The target is the RRM domain of cytoplasmic polyadenylation element-binding protein 2 from Caenorhabditis briggsae.

Target sequence: MVAFIGGVPRPLKAVELAHFFEQTYGNVVCVGIDIDNKFKYPRGSGRVAFSNYHAYVQAITDRYIVLDHEDIHKRVEIKPYFF

Starting antibody Fv, numbered sequentially along each chain: VH: EVQLVQSGAEVKKPGESLNISCKASGYTDPYLRLAWVRQLPGKGLEWMGIIYLLVSVARYSPSFQGQVTISADKSISTAYLQWRSLKASDSAVYYCARVNNEDHSLDLWGRGTLVTVSS VL: QSVLTQPPSVSGAPGQRVTISCAGSSSNLGRGNYVYWYQQLPGTAPKLLIYGNNKRPSGVPDRFSGSKSGTSASLAITGLQAEDEADYYCQSHDRRLPNAIVFGTGTKVTVL

This is the structural model for those sequences.
């Protein structure tokens, strides 16, 4: 169960994204932060794979959440990821 | 049109159990969240918890954790609020409300269920 | 459970402006969470009045307006009418949306 995360703050690392979503919803088995192929900087999006269907459904249903990391408090969007 | 239809008023004694319901009629969105809100006589609104109907997962206010049970039957789009043993202090109006998935507002409310618990 | 603090009552004459304050903390309004406002007419369920700090749902007159700054929020009612006599609640989320709903203490608006 993979979720697309929009509005990911640029300083945020993949492990921090994983930790936040794991603390909020449940076990995360895979995470990625998307990179702009042209400029090699983070694009502001990412992906989170949950191992638990209930965690995935809660995340998708919430749709928006304030991501907290240190001084970062940013609203992110959560959508189903379609391959 | 979507409506939240709550069960009727209840008159109970301390120690009795109670199950009240909130049905979302006309609803087609599978990602429904319903909140339960208590209003004590002459007092303000208190959030009790929310439920994700699709997966029957409830999240509780710390003040209500262990005090009530929130559950759902997604096949009939219905949420429940349950007490094992009512107290006189549970006398209140209980509202259910939809949490809007886009803006998180409580944008649709039931009419409320009056619960009276008297010894 | 945390709470948002509102004045117990405000009053105004018909046609006047009244404002209702909503004081929060760094764990709710100060964390980038939105404020919402609800109107509760006597004997009825609450009704959404303002969402996303300052947005009105369809059917809510533009004489209702909201604002938010830091850990505080405000609802203004201009052109006060008798039908505006009601209880008003601010609401936000604590820490992480949408798992922790928090209401204000409520304000009774009296039309003189």
């Amino acid at each position: 169960m993979v979720a697309f995360i929009g509005g990911v703050p640029r300083p945020l690392k993949a492990v921090e994204l994983a930790h936040f979503f794991e603390q909020t919803y449940g076990n995360v088995v895979c995470v990625g932060i998307d990179i702009d192929n042209k400029f090699k900087y983070p694009r502001g999006s990412g992906r989170v794979a949950f191992s638990n269907y209930h965690a995935y459904v809660q995340a998708i249903t919430d749709r928006y959440i304030v991501l907290d990391h240190e001084d970062i408090h940013k609203r992110v969007e959560i959508k189903p990821y379609f391959f | 049109e979507v409506q939240l239809v709550q069960s009727g008023a209840e008159v109970k004694k301390p120690g009795e159990s109670l199950n009240i319901s909130c049905k979302a009629s006309g609803y087609t969105d599978p990602y429904l969240r319903l909140a339960w809100v208590r209003q004590l006589p002459g007092k303000g609104l208190e959030w009790m918890g929310i439920i994700y109907l699709l997966v029957s997962v409830a999240r509780y206010s710390p003040s209500f954790q262990g005090q009530v049970t929130i559950s759902a039957d997604k096949s009939i789009s219905t949420a429940y609020l349950q007490w094992r043993s009512l107290k006189a202090s549970d006398s209140a109006v209980y509202y259910c409300a939809r949490v809007n998935n886009e803006d998180h507002s409580l944008d649709l409310w039931g009419r409320g269920t009056l619960v009276t618990v008297s010894s | 459970q945390s709470v948002l603090t509102q004045p117990p009552s405000v009053s105004g004459a018909p046609g006047q402006r009244v404002t209702i304050s909503c004081a929060g903390s760094s764990s709710n309004l100060g964390r980038g969470n939105y404020v919402y406002w609800y109107q509760q007419l006597p004997g009825t369920a609450p009704k959404l009045l303002i969402y996303g700090n300052n947005k009105r749902p369809s059917g809510v007159p533009d004489r209702f307006s909201g604002s938010k700054s830091g850990t505080s929020a405000s609802l203004a009612i201009t052109g006060l009418q008798a039908e505006d006599e009601a209880d008003y609640y601010c609401q936000s989320h604590d820490r992480r949306l949408p798992n922790a709903i928090v209401f204000g203490t409520g304000t009774k608006v009296t039309v003189l």

All structures and outcomes here are model predictions, and experiments might show something different.

What happens with heavy V55N/R59K plus light Y34F/L97V? Computed binding goes down sharply, and the model cannot place the antibody reliably. Originally, heavy V55 rests against a target helix, heavy R59 hydrogen-bonds to target Q58 and the T24 backbone, and light Y34 to target R75, while light L97 only grazes target I65. Several contacts are at risk, so no single substitution can be blamed.

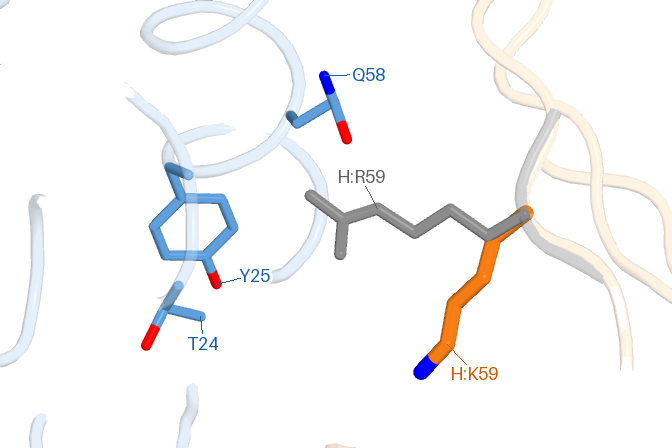
Heavy R59K laid onto the baseline pose near target T24, Y25 and Q58, with the old side chain gray, the new one orange and the target blue. Each close-up shows one of several predicted models, with close polar atoms joined by dashes; the text goes by what most predictions agree on, which may be fewer bonds.

How does light R96G fare? It is predicted to be tolerated, without gain, so the baseline stays. This CDR-L3 arginine lies against target F20 and hydrogen-bonds to T24. Glycine instead makes a backbone-to-backbone hydrogen bond with target V66, which may offset those losses and others at heavy R33 and light R31.

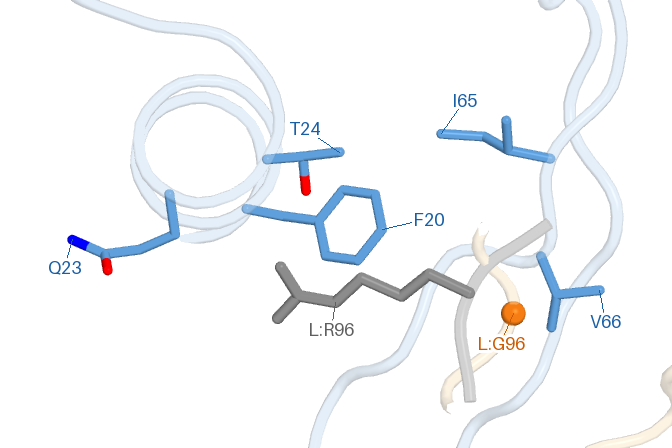
Light R96G near target F20, T24 and V66.

What does heavy V55L do? The modelled interface deteriorates badly, leaving no dependable pose. This CDR-H2 valine nestles against target Y53, H54 and V57. Leucine is also hydrophobic but longer, which suggests that shape matters here.

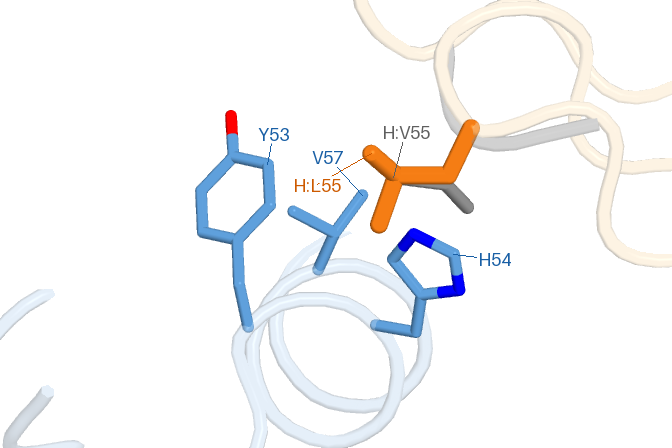
Heavy V55L laid onto the baseline pose near target Y53, H54 and V57.

And heavy L54A/V57D? The pair ranks far worse, with no trustworthy pose. Heavy L54 covers target V57, and heavy V57 touches target H54 and Q58. Shrinking one and charging the other removes nonpolar surface, but either could be responsible.

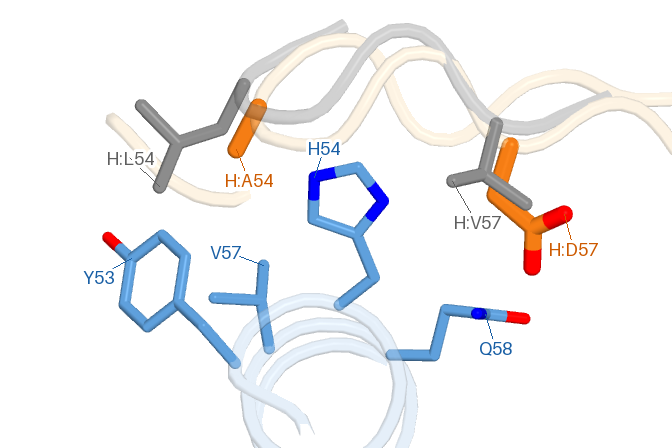
Heavy L54A/V57D laid onto the baseline pose near target H54, V57 and Q58.

What about heavy R33K/L54K/H104K with light P98K? The variant ranks about level and is not kept. The heavy-chain lysines preserve much of the original chemistry: K33 still pairs with target D62, though it loses T61, K54 leans on target V57, and K104 bonds to the target backbone at D62 and Y64. Light K98 loses proline's contact with target D62, while light R95 takes over the salt bridge to target D68 from light R31.

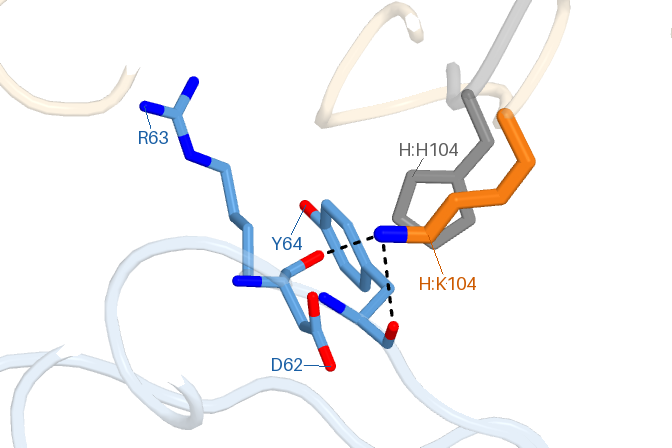
Heavy H104K near target D62, R63 and Y64.

What if heavy V57D joins light R96G? The combination is expected to enhance affinity and becomes the baseline. Aspartate hydrogen-bonds to target H54 and Q58, polar residues that valine could only touch, and glycine again bonds to the target V66 backbone. Since glycine alone was neutral, aspartate probably drives the gain, making heavy L54A the likelier culprit earlier.

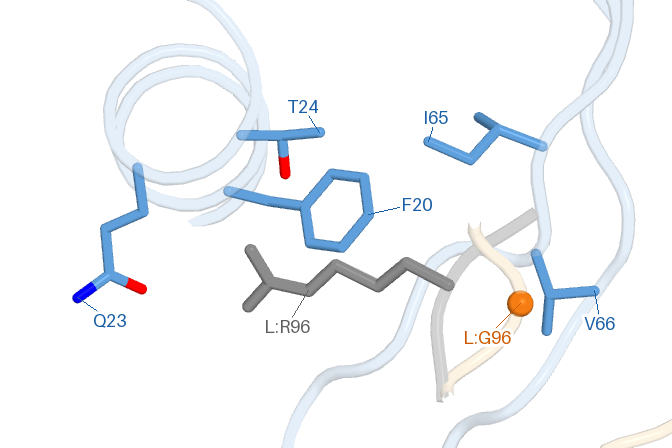
Light R96G near target F20, T24 and V66.

How does heavy Y31H/R33Y compare? It is predicted to be severely damaging, and the pose becomes uncertain. In CDR-H1, Y31 covers target V57, I60 and T61, while R33 bonds to the target T61 backbone and pairs with D62. A smaller ring and a lost positive charge could both contribute.

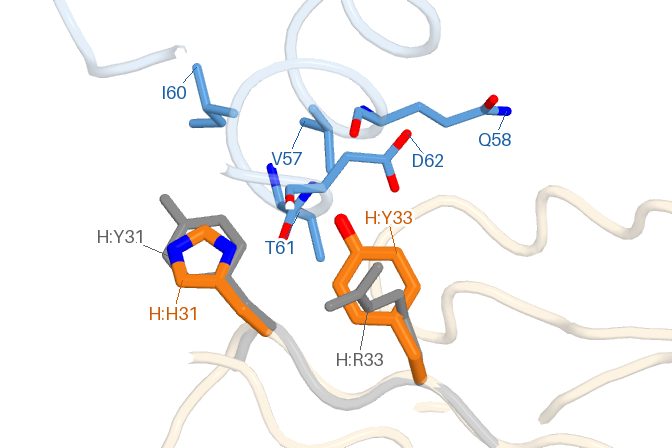
Heavy Y31H/R33Y laid onto the baseline pose near target V57, I60, T61 and D62.

What comes of light N99H? Computed binding goes up, and the histidine is carried forward. Asparagine only brushes target Q58 and D62, and histidine only brushes target T24 and D62, so these contacts do not explain the gain.

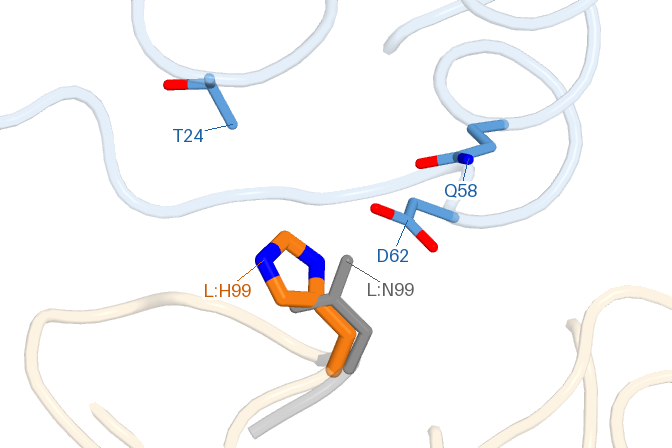
Light N99H near target T24, Q58 and D62.

Where does light R31Y/Y34E/D94E/A100L land? The modelled interface improves, and all four substitutions enter the baseline. In CDR-L1, Y31 gives up arginine's salt bridge to target D68 but spreads across target V66, D68 and H73. Light E34 replaces tyrosine's packing against target R75 with a salt bridge. Light E94 and L100 make no lasting contact, although light L97 now reaches target T24. Broader packing and the new charge pair may help, but neither is tested alone.

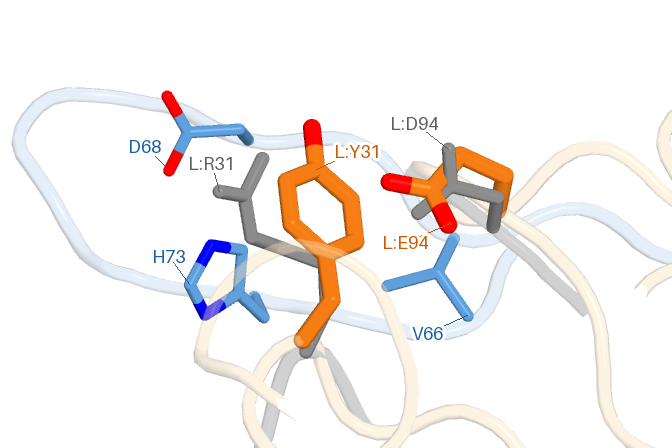
Light R31Y/D94E near target V66, D68 and H73.

What is the effect of heavy Y52D? It is expected to reduce affinity greatly, and no reliable pose emerges. This CDR-H2 tyrosine lies across target Q58, T61 and D62 and hydrogen-bonds to D62. Aspartate removes the ring and would probably put like charges close together.

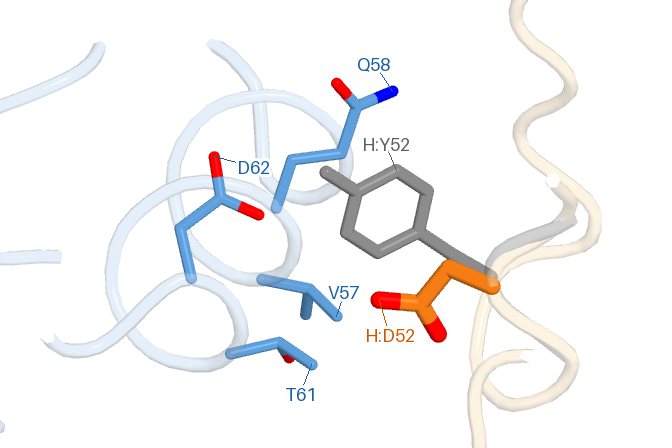
Heavy Y52D laid onto the baseline pose near target Q58, T61 and D62.

How about heavy Y31R/R59S? The variant ranks much worse. Heavy R31 bonds to the target I60 backbone and touches T61, but loses tyrosine's packing on target V57 and I60. Heavy S59, apparently too short, drops the bonds to target T24 and Q58, and heavy R33 loses its bond to target T61. One new hydrogen bond seems poor compensation.

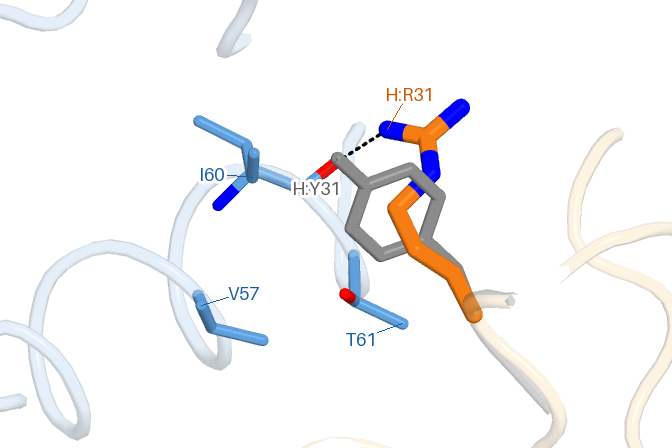
Heavy Y31R near target V57, I60 and T61.

What follows from light Y31A/G96S? Computed binding falls steeply. Alanine hardly reaches target D68 and H73, while serine touches target V66 without glycine's backbone bond. Elsewhere, heavy R33 loses its bond to target T61, and light H99 loses one it makes to target D62 in the current baseline. Either substitution could be unsettling the fit.

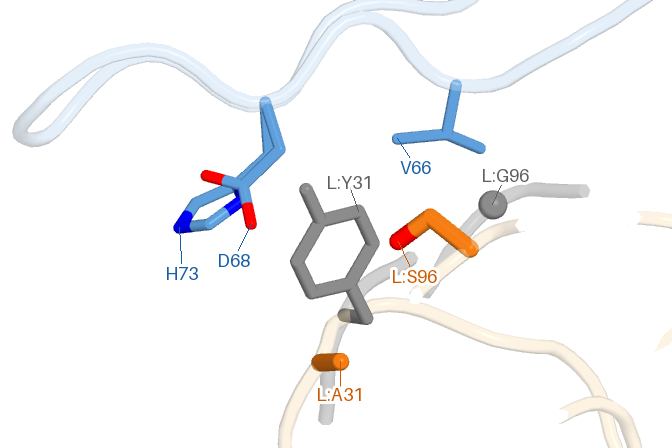
Light Y31A/G96S near target V66, D68 and H73.

How does the model treat heavy Y52F? The substitution is predicted to be highly damaging, with no settled pose. Phenylalanine keeps the ring and lacks only the hydroxyl, which points to the hydrogen bond with target D62 as a key part of tyrosine's contribution.

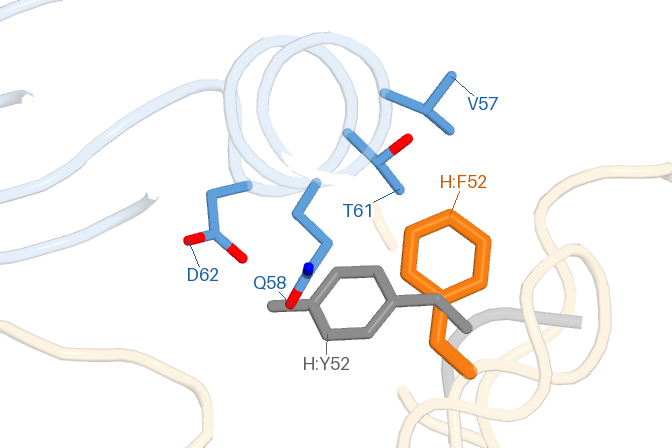
Heavy Y52F near target Q58, T61 and D62.

And light G96A/P98F? The modelled interface deteriorates markedly. Alanine touches target F20 but forfeits the backbone bond to V66. Phenylalanine lies on target Y64 and I65, where proline met D62 and I65. Heavy H104 stops packing on target Y64, and heavy R59 and light H99 lose hydrogen bonds, so added bulk may be displacing neighbors.

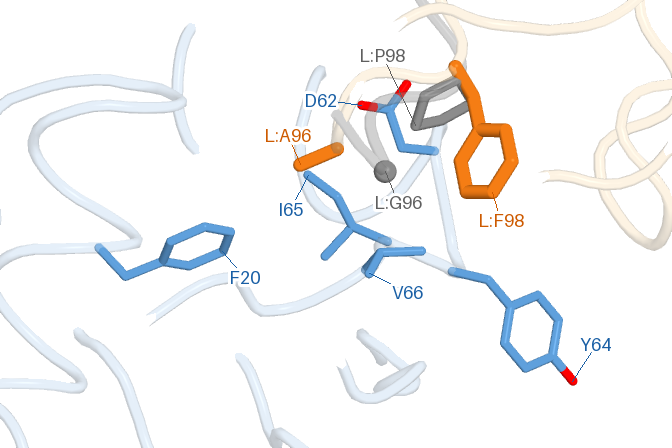
Light G96A/P98F near target F20, Y64, I65 and V66.

What do heavy H104Y/S105A and light Y31R/N33S bring? Together they rank worse. In CDR-H3, Y104 bonds to the target backbone at Y64 and I65 instead of D62. Light R31 regains the salt bridge to target D68 but leaves V66. Heavy A105 and light S33 make no stable contact. Heavy Y31 and R33 also lose contacts with the target helix, so the cause remains unclear.

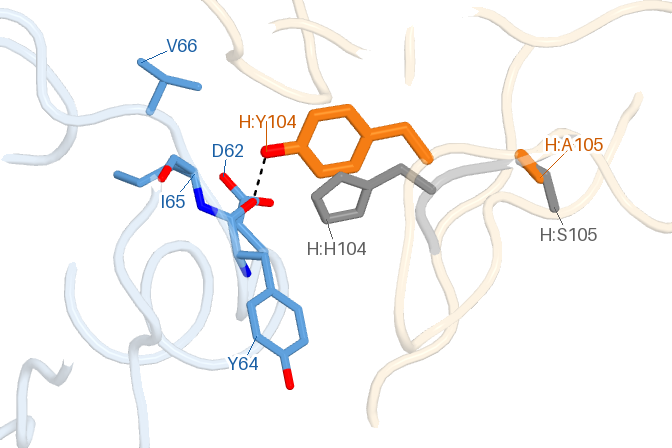
Heavy H104Y/S105A near target D62, Y64 and I65.

What does light R95M/H99R change? It is expected to reduce affinity substantially. Methionine, like the arginine it replaces, only skims target V66. Light R99 abandons target D62 for the T24 backbone, while heavy R59 and light L97 lose their contacts with target T24. The two arginines may be competing for one site.

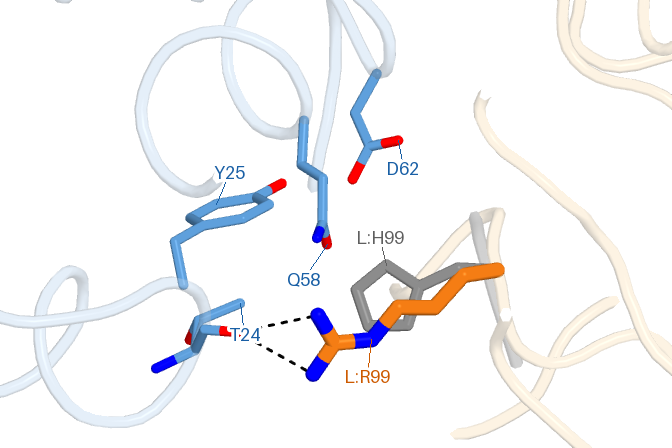
Light H99R near target T24, Q58 and D62.

The best design carries heavy V57D and light R31Y/Y34E/D94E/R96G/N99H/A100L. It ranks far better than the start, with a confidently predicted interface.

Final sequence: VH: EVQLVQSGAEVKKPGESLNISCKASGYTDPYLRLAWVRQLPGKGLEWMGIIYLLVSDARYSPSFQGQVTISADKSISTAYLQWRSLKASDSAVYYCARVNNEDHSLDLWGRGTLVTVSS VL: QSVLTQPPSVSGAPGQRVTISCAGSSSNLGYGNEVYWYQQLPGTAPKLLIYGNNKRPSGVPDRFSGSKSGTSASLAITGLQAEDEADYYCQSHERGLPHLIVFGTGTKVTVL

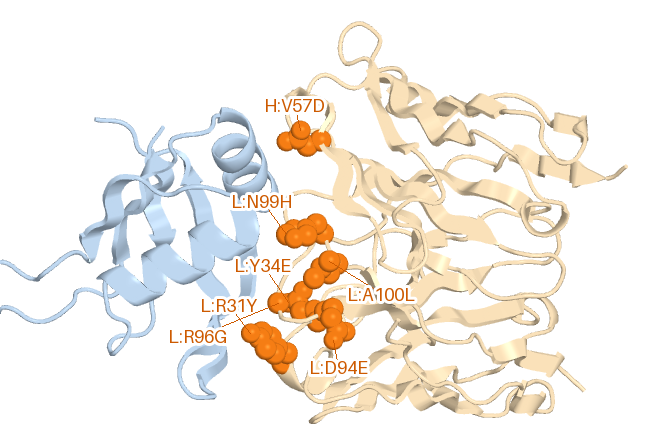
The final complex, with the target pale blue, the binder pale orange and side chains that differ from the start as orange spheres.

Along the target helix from Y53 to D62, the predictions favor close packing with well-placed polar groups. That means tyrosine at heavy 31, a long side chain at heavy 54, compact valine at heavy 55 and aspartate at heavy 57. Target D62 is best served by the hydroxyl of heavy Y52, a positive charge at heavy 33 and light H99, while heavy R59 spans target T24 and Q58.

Around the target's strands, the favored design places tyrosine at light 31 over V66, D68 and H73, glutamate at light 34 opposite R75, and glycine at light 96 against the V66 backbone. Heavy E102 pairs with target R63, and histidine or lysine suits heavy 104 beside target Y64.

The clearest predicted changes to avoid are leucine at heavy 55 and aspartate or phenylalanine at heavy 52. Evidence from combined substitutions also argues, less firmly, against shortening heavy 54 or 59, replacing either Y31, or crowding light 96, 98 and 99.